# A nanobody interface on a DUF937 domain-containing protein

A phenylalanine next to the C-terminus is the only aromatic residue in the site studied on this DUF937 domain-containing protein. The rest of the site includes a methionine-rich patch, an acidic helix and a short proline-glycine turn.

Target sequence: MNEVVDQIAAKAGIDPELAEKAIGMILGFLQREAEDGPIARMIEAIPGASDLVAQYNGEGTGGGGGLLGGLMSALGGGGIMGLGQQLMSQGLGMSEISTLAKETIAVARQHAGDETVDQVIASVPGLSQFA

Starting nanobody (VHH): QVQLQESGGGLVQPGGSLRLSCAASGSLGEFLDMGWYRQTPGNQRELVATIFDDGRLVYADSLKGRFTISRENAENTVYLQMNSLKPEDTAIYYCKYVEEDGMFLVSEYWGQGTQVTVSS

Computed backbone of the complex, before any changes:
């Protein structure tokens, strides 16, 4: 997972620690919003993805991850607009968010295959903008 | 403000065919994707097929080439050709239309659903 995070961070021009958090937020959002079967298969296929989702989306009982999960709930978790607002609150601009989303999807395609990833994309309104 | 008009459902024998259609009308935004989901009582809606704005198609694994989605670009209408129908295809089929008015400004619309019943 670290190599994937580093690769995505480099392409987005952001710090790897911020990229890791952002990727975790994106994947956690998809886990909550996408159709259960396809998203579960996608998360299982990407090395370390389930741990990253747990770390940044409140499945752990720790401090930092729980805060991020709480913020998503407080903003209503309202679709892709809510995710975009959350990512901007972390200091990411529109270009960086677009690159992060596109590269995360590209990595997901490499590990889970186009069919599974397209099923995830179809189940989340607006996600196709980044595919 | 967007209305979805679904048609083509009904009762059919096993091995038969149906063609569903869904037309989007009203104050339309920028098209992103459109497609079909189905639902049986007590279960979540599941993907059947979707067509994206770039023409990519996605199908549920269980359909194995029996269903084909297509789109009439000028009329914002999608069709689902359903062949070799089986009793397990019995469900309410829902059209979904998704549009945008800018990055992250997305609207999702669902049809009222049409019943497909496959029984001998």

All structures and outcomes were computed, so each change in binding described here is a prediction rather than a measurement. Each variant was made from, and compared with, the best design so far, called the template. Residues are numbered sequentially along each chain, not by an antibody scheme, and all mutations were in the binder.

## CDR2 and CDR3 along the target's C-terminal stretch

The first variant carried F52L in CDR2, where the phenylalanine lay against target D118, I121, A122 and S128. It was inferior to the starting design by the score. No reliable pose emerged, but leucine probably could not cover the surface spanned by the flat ring.

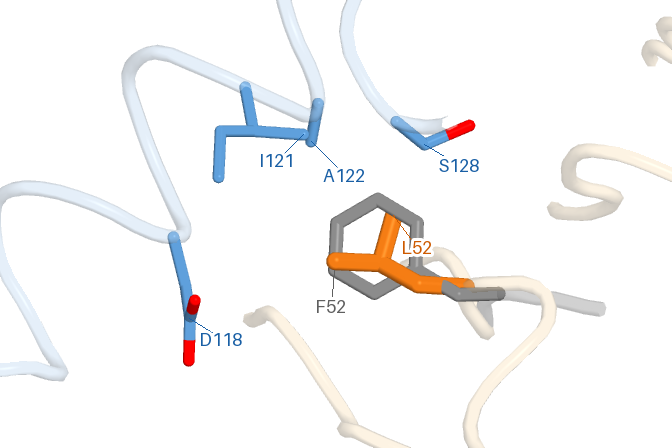
F52L beside target D118, I121, A122 and S128, with the old side chain gray, the new one orange and target residues blue. In every panel, a dashed line is a polar contact in that particular model; the text goes by what most predictions agree on, which may be fewer bonds.

F52R replaced the same ring and was paired with V98I in CDR3, where the valine grazed target G126. This variant was far inferior and could not be placed with confidence. A charge against nonpolar target I121 and A122 may have been costly, although the two mutations were not separated.

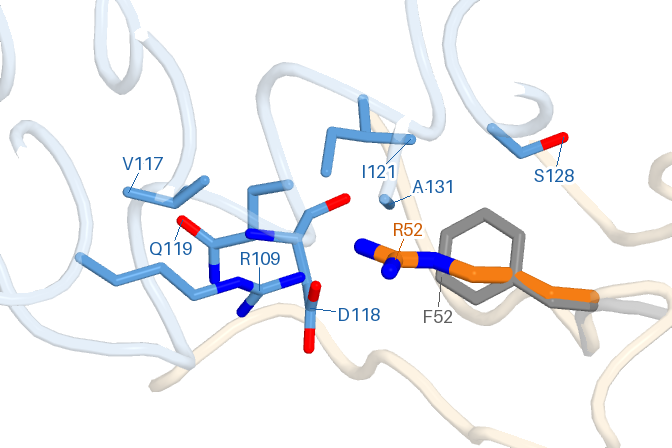
F52R, overlaid on the earlier design's pose, among target residues including R109, D118, I121 and S128.

D53S and E100I removed two acids, a CDR2 aspartate with no lasting target contact and a CDR3 glutamate that only brushed target Q129. The pair was superior by the score and became the template. S53 still had no steady partner, but I100 now packed against target Q129. Elsewhere, binder L32 gained contact with target G126, and binder K64 formed a salt bridge with target E115. Better packing and less negative charge near an acidic target were both plausible causes.

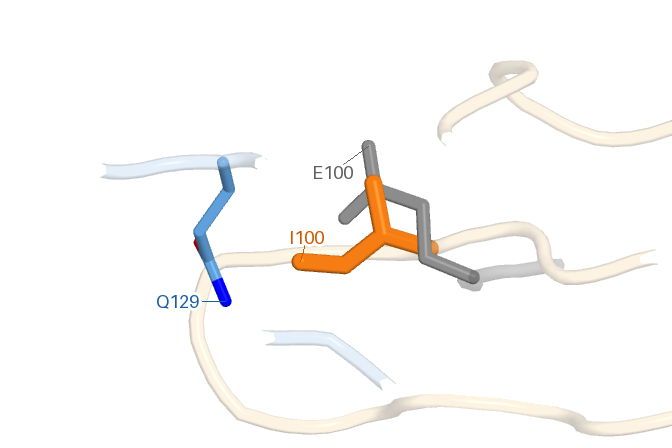
E100I next to target Q129.

On this template, F52L was combined with I100D, altering both the ring on target D118, I121, A122 and S128 and the isoleucine on target Q129. The result was far inferior, with no dependable pose. Since F52L alone had cost less on the earlier template, returning an acid to position 100 probably added to the loss.

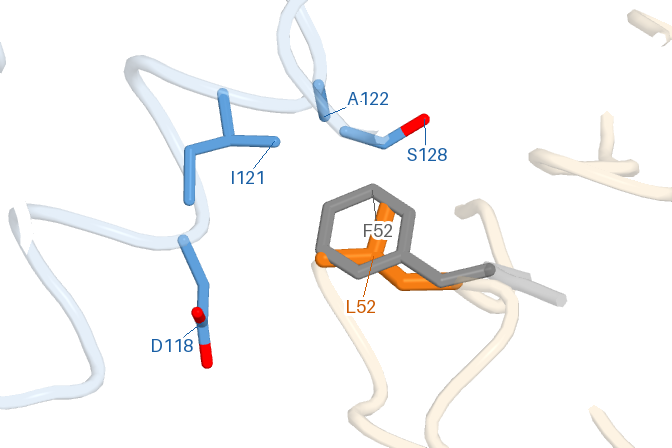
F52L with target D118, I121, A122 and S128.

## CDR1 and the neighbouring CDR2 face

D33Q and R56E changed two polar contacts. D33 in CDR1 had hydrogen-bonded to target S128, while R56 in CDR2 had formed a salt bridge with target D118, close to the like charge of target R109. By the score the variant was far inferior, and its pose was unresolved. The charge reversal would have set one acid against another, which may have outweighed any attraction to target R109, although D33Q could also have been responsible.

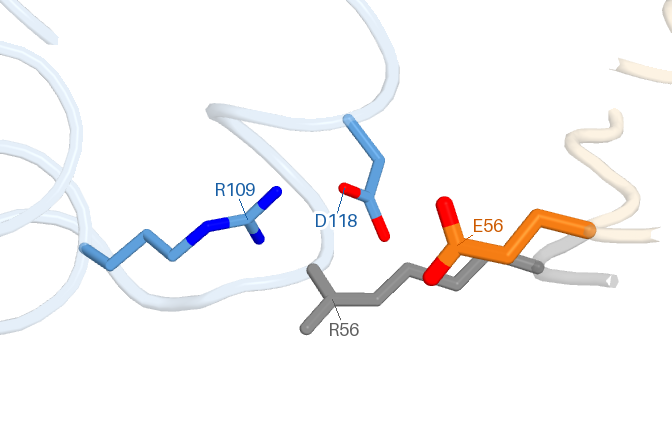
R56E near target R109 and D118.

L32T shortened a CDR1 leucine resting on target G126 and Q129, and L105F enlarged a CDR3 leucine that scarcely reached target M81. The variant was about level with the template and was not kept. Neither new residue held a steady contact, but binder V98 settled on target P125 and binder I100 on target G126, perhaps offsetting the loss.

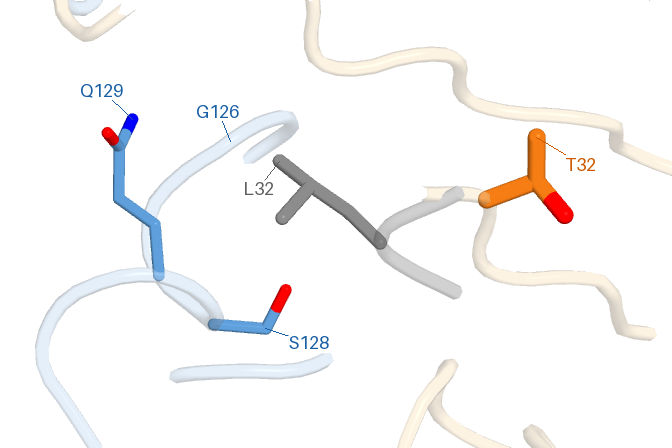
L32T beside target G126, S128 and Q129.

F52Y added a hydroxyl to the ring lying on target D118, I121, A122 and S128. This single mutation was far inferior by the score. No trustworthy pose was available to show why, but a close-fitting site might offer the hydroxyl neither room nor a hydrogen-bond partner.

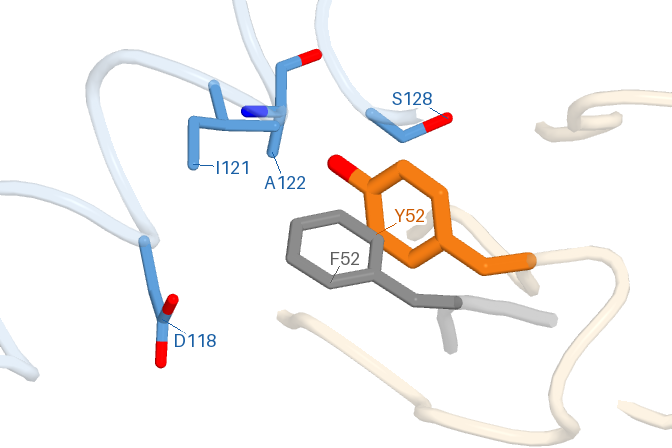
F52Y with target D118, I121, A122 and S128.

## The acidic helix and the proline-glycine turn

R56D replaced the arginine paired with target D118, while V106Y replaced a CDR3 valine lying on target P125 and G126. The combination proved far inferior and gave no convincing complex. As with R56E, repulsion from target D118 was a likely factor, though tyrosine may also have been too large for the turn.

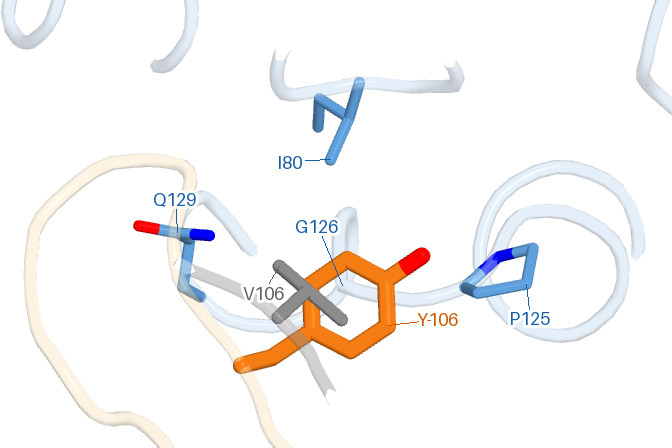
V106Y near target I80, P125, G126 and Q129.

V58K put lysine in place of a CDR2 valine seated against target D118, Q119 and A122. The variant was far inferior by the score, and its placement was uncertain. Nearby target acids did not rescue it, suggesting that a compact nonpolar fit mattered more here than complementary charge.

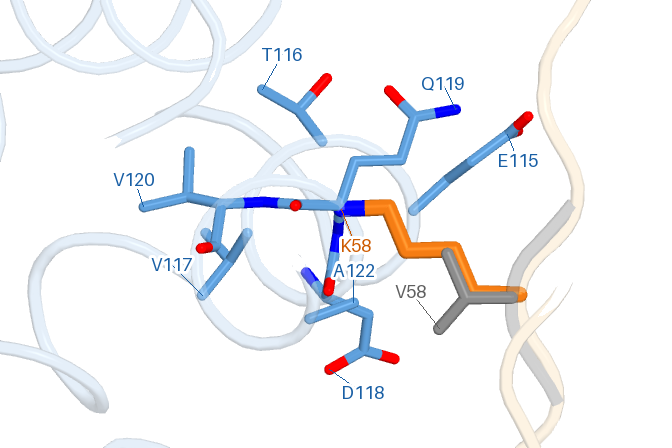
V58K, overlaid on the earlier design's pose, with target residues including E115, D118, Q119 and A122.

V58I and V106W enlarged two valines, the first on target D118, Q119 and A122 and the second on target P125 and G126. This variant, too, was far inferior, without a reliable pose. Crowding was a reasonable explanation, but it could have arisen at either position.

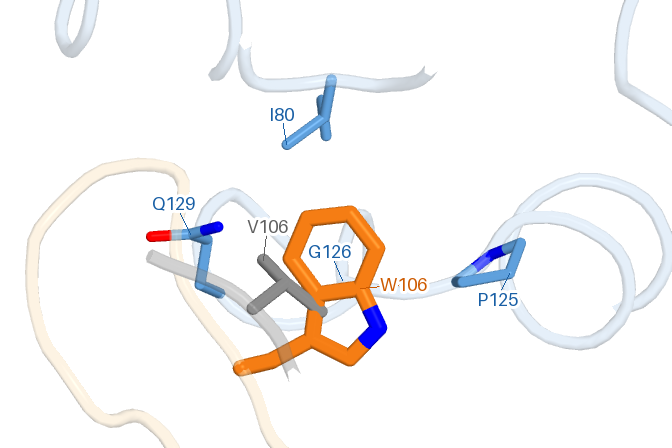
V106W near target I80, P125, G126 and Q129.

## Around target S128 and Q129

L32W introduced a large aromatic group where leucine had touched target G126 and Q129. The score was essentially unchanged, and the template was retained. W32 found no lasting contact and binder F52 lost its packing on target D118, while binder V98 and I100 gained contacts with target P125 and G126, respectively. Together with the L32T variant, this suggested that the leucine's contacts were dispensable.

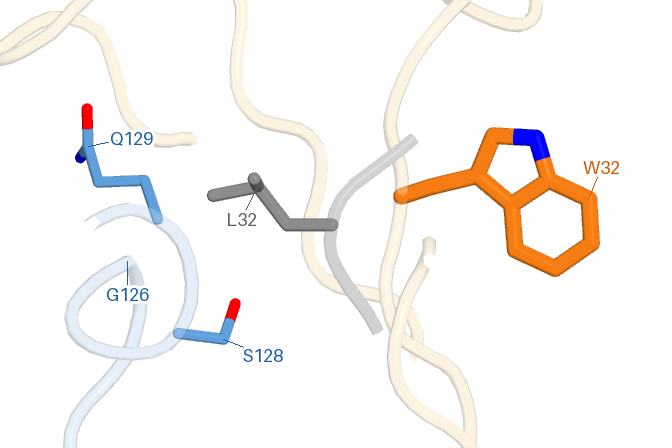
L32W beside target G126, S128 and Q129.

D33E lengthened the acid bonded to target S128, and F52W expanded the ring on target D118, I121, A122 and S128. The pair was far inferior by the score, and no pose could be assigned confidently. Both mutations preserved chemical class, so the likely problem was size or geometry at one or both positions.

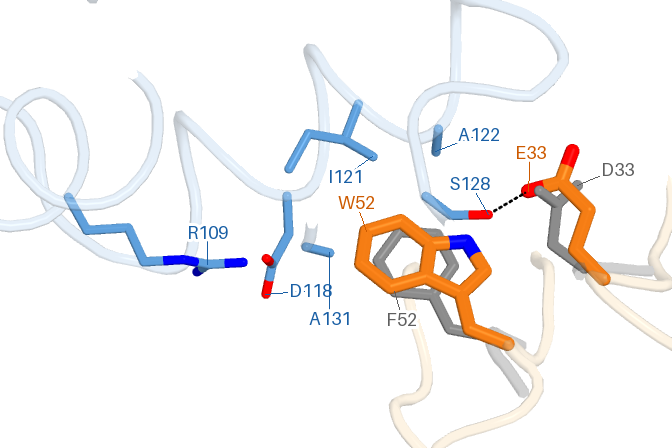
F52W and D33E among target R109, D118, I121, A122, S128 and A131.

D101N and G102R altered adjacent CDR3 residues, neither in steady contact with the target. The variant was superior by the score, and both mutations were carried forward. N101 remained without a stable partner, and R102 only skimmed target Q129. Binder V98 and I100 gained packing on target P125 and G126, respectively, whereas binder L32 left target G126 and Q129, and framework Y37 lost its hydrogen bond to the backbone of target A122. These exchanges did not clearly explain the gain, which may have reflected a more positive charge or a changed loop shape.

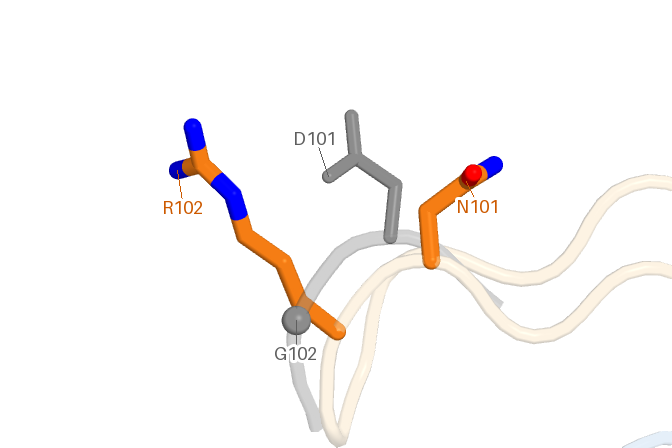
G102R and D101N, with no target residue close enough to be drawn.

## Packing on the target helices

T50D placed an acid at a CDR2 position in slight contact with target A122, and V58A trimmed the valine on target D118, Q119 and A122. The outcome was far inferior to the new template, with no credible pose. Alanine may have left a gap, and aspartate may have been poorly accommodated beside a nonpolar residue on an acidic helix.

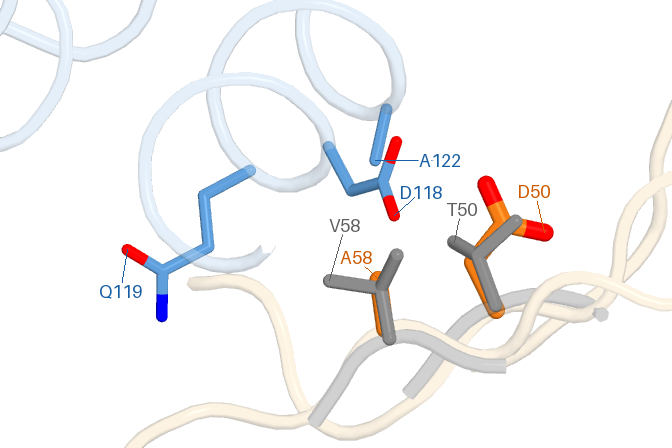
V58A and T50D, overlaid on the earlier design's pose, with target D118, Q119 and A122.

V98T and F104L both lay in CDR3. The valine had rested on target P125, and the phenylalanine had nestled among target I80, M81, G84, M88, M94 and I97. By the score the variant was far inferior. Of those partners L104 kept only M94, adding contact with target F130 and a backbone hydrogen bond to target Q129, while T98 merely grazed target G126. Contacts also shifted elsewhere, with framework Y37 and L47 engaging target A122 as binder V58 lost it. Withdrawal from the methionine-rich patch was the likeliest cause, although F104L was not tested alone.

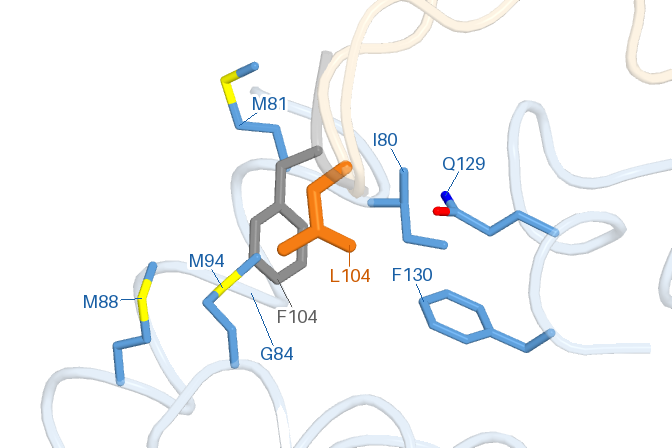
F104L among target I80, M81, G84, M88, M94, Q129 and F130.

## The target's C-terminal residues

D33S substituted serine for the aspartate that hydrogen-bonded to target S128. It was far inferior by the score and yielded no reliable pose. Together with the variants containing D33Q and D33E, this suggested that the position needed both the charge and the particular reach of aspartate.

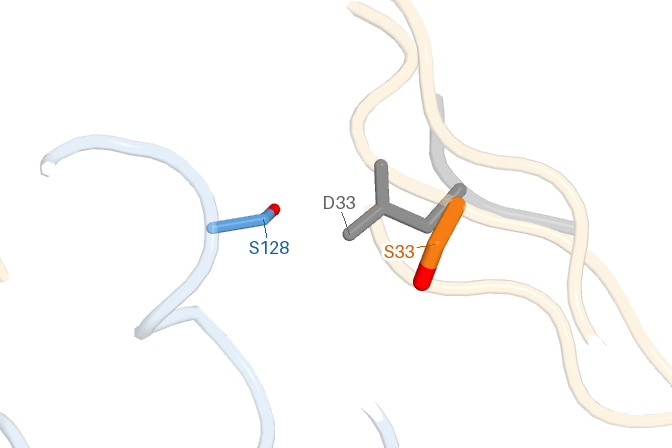
D33S next to target S128.

I100N exchanged the isoleucine on target G126 and Q129 for a polar residue of similar size. The variant was inferior to the template. N100 made only glancing contact with target Q129, although binder L32 regained that residue and binder Y37 and T50 engaged target A122. Because asparagine is neutral, the loss implied that isoleucine contributed nonpolar packing beyond simply replacing an acid.

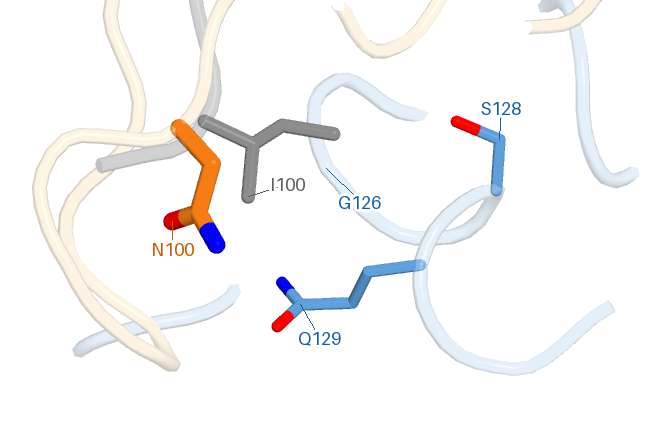
I100N beside target G126, S128 and Q129.

D54N converted a CDR2 aspartate with no persistent target contact into its amide. It was superior by the score and was adopted. N54 formed a hydrogen bond to the backbone of target A131, the last residue of the chain. The amide's ability to donate a hydrogen bond probably helped, as may the removal of a negative charge near the C-terminus.

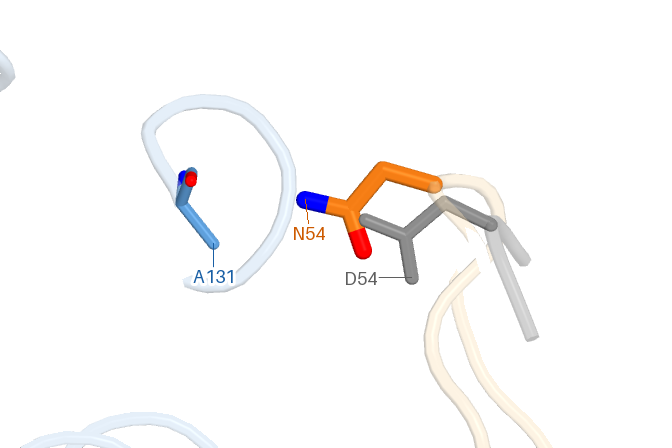
D54N next to target A131.

## The interface as a whole

The best design was this last variant, which combined D53S, D54N, E100I, D101N and G102R. It was far superior to the starting nanobody by the score, and its interface was predicted with confidence.

Final sequence: QVQLQESGGGLVQPGGSLRLSCAASGSLGEFLDMGWYRQTPGNQRELVATIFSNGRLVYADSLKGRFTISRENAENTVYLQMNSLKPEDTAIYYCKYVEINRMFLVSEYWGQGTQVTVSS

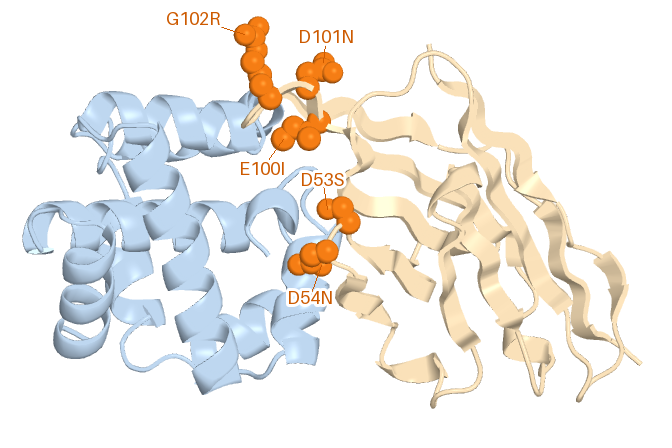
The final complex, with the target pale blue, the binder pale orange and side chains that differ from the start shown as orange spheres.

The predictions favored an interface built on two binder phenylalanines, F52 against target I121, A122 and their neighbours, and F104 in the methionine-rich patch, where it shared target F130 with binder M103. Around these they favored aspartate at binder position 33 for target S128, a compact valine at 58 against the acidic helix, nonpolar isoleucine at 100 on target Q129, and asparagine at 54 for the backbone of target A131. They also supported keeping binder R56 opposite target D118 and binder V106 on the turn, although the evidence for these two, as for F104, came only from paired mutations. Binder position 32 was tolerant.

Every improved variant shed an acid that had little or no target contact, so less negative charge at the margins appeared useful for predicted binding. That preference did not extend to removing the hydrogen-bonded D33 or putting lysine at position 58. The other changes to avoid in the binder were resizing F52 or making it more polar, placing a polar residue at 100 and, less certainly, shrinking F104, introducing acids at 50 or 56, or adding a bulky ring at 106.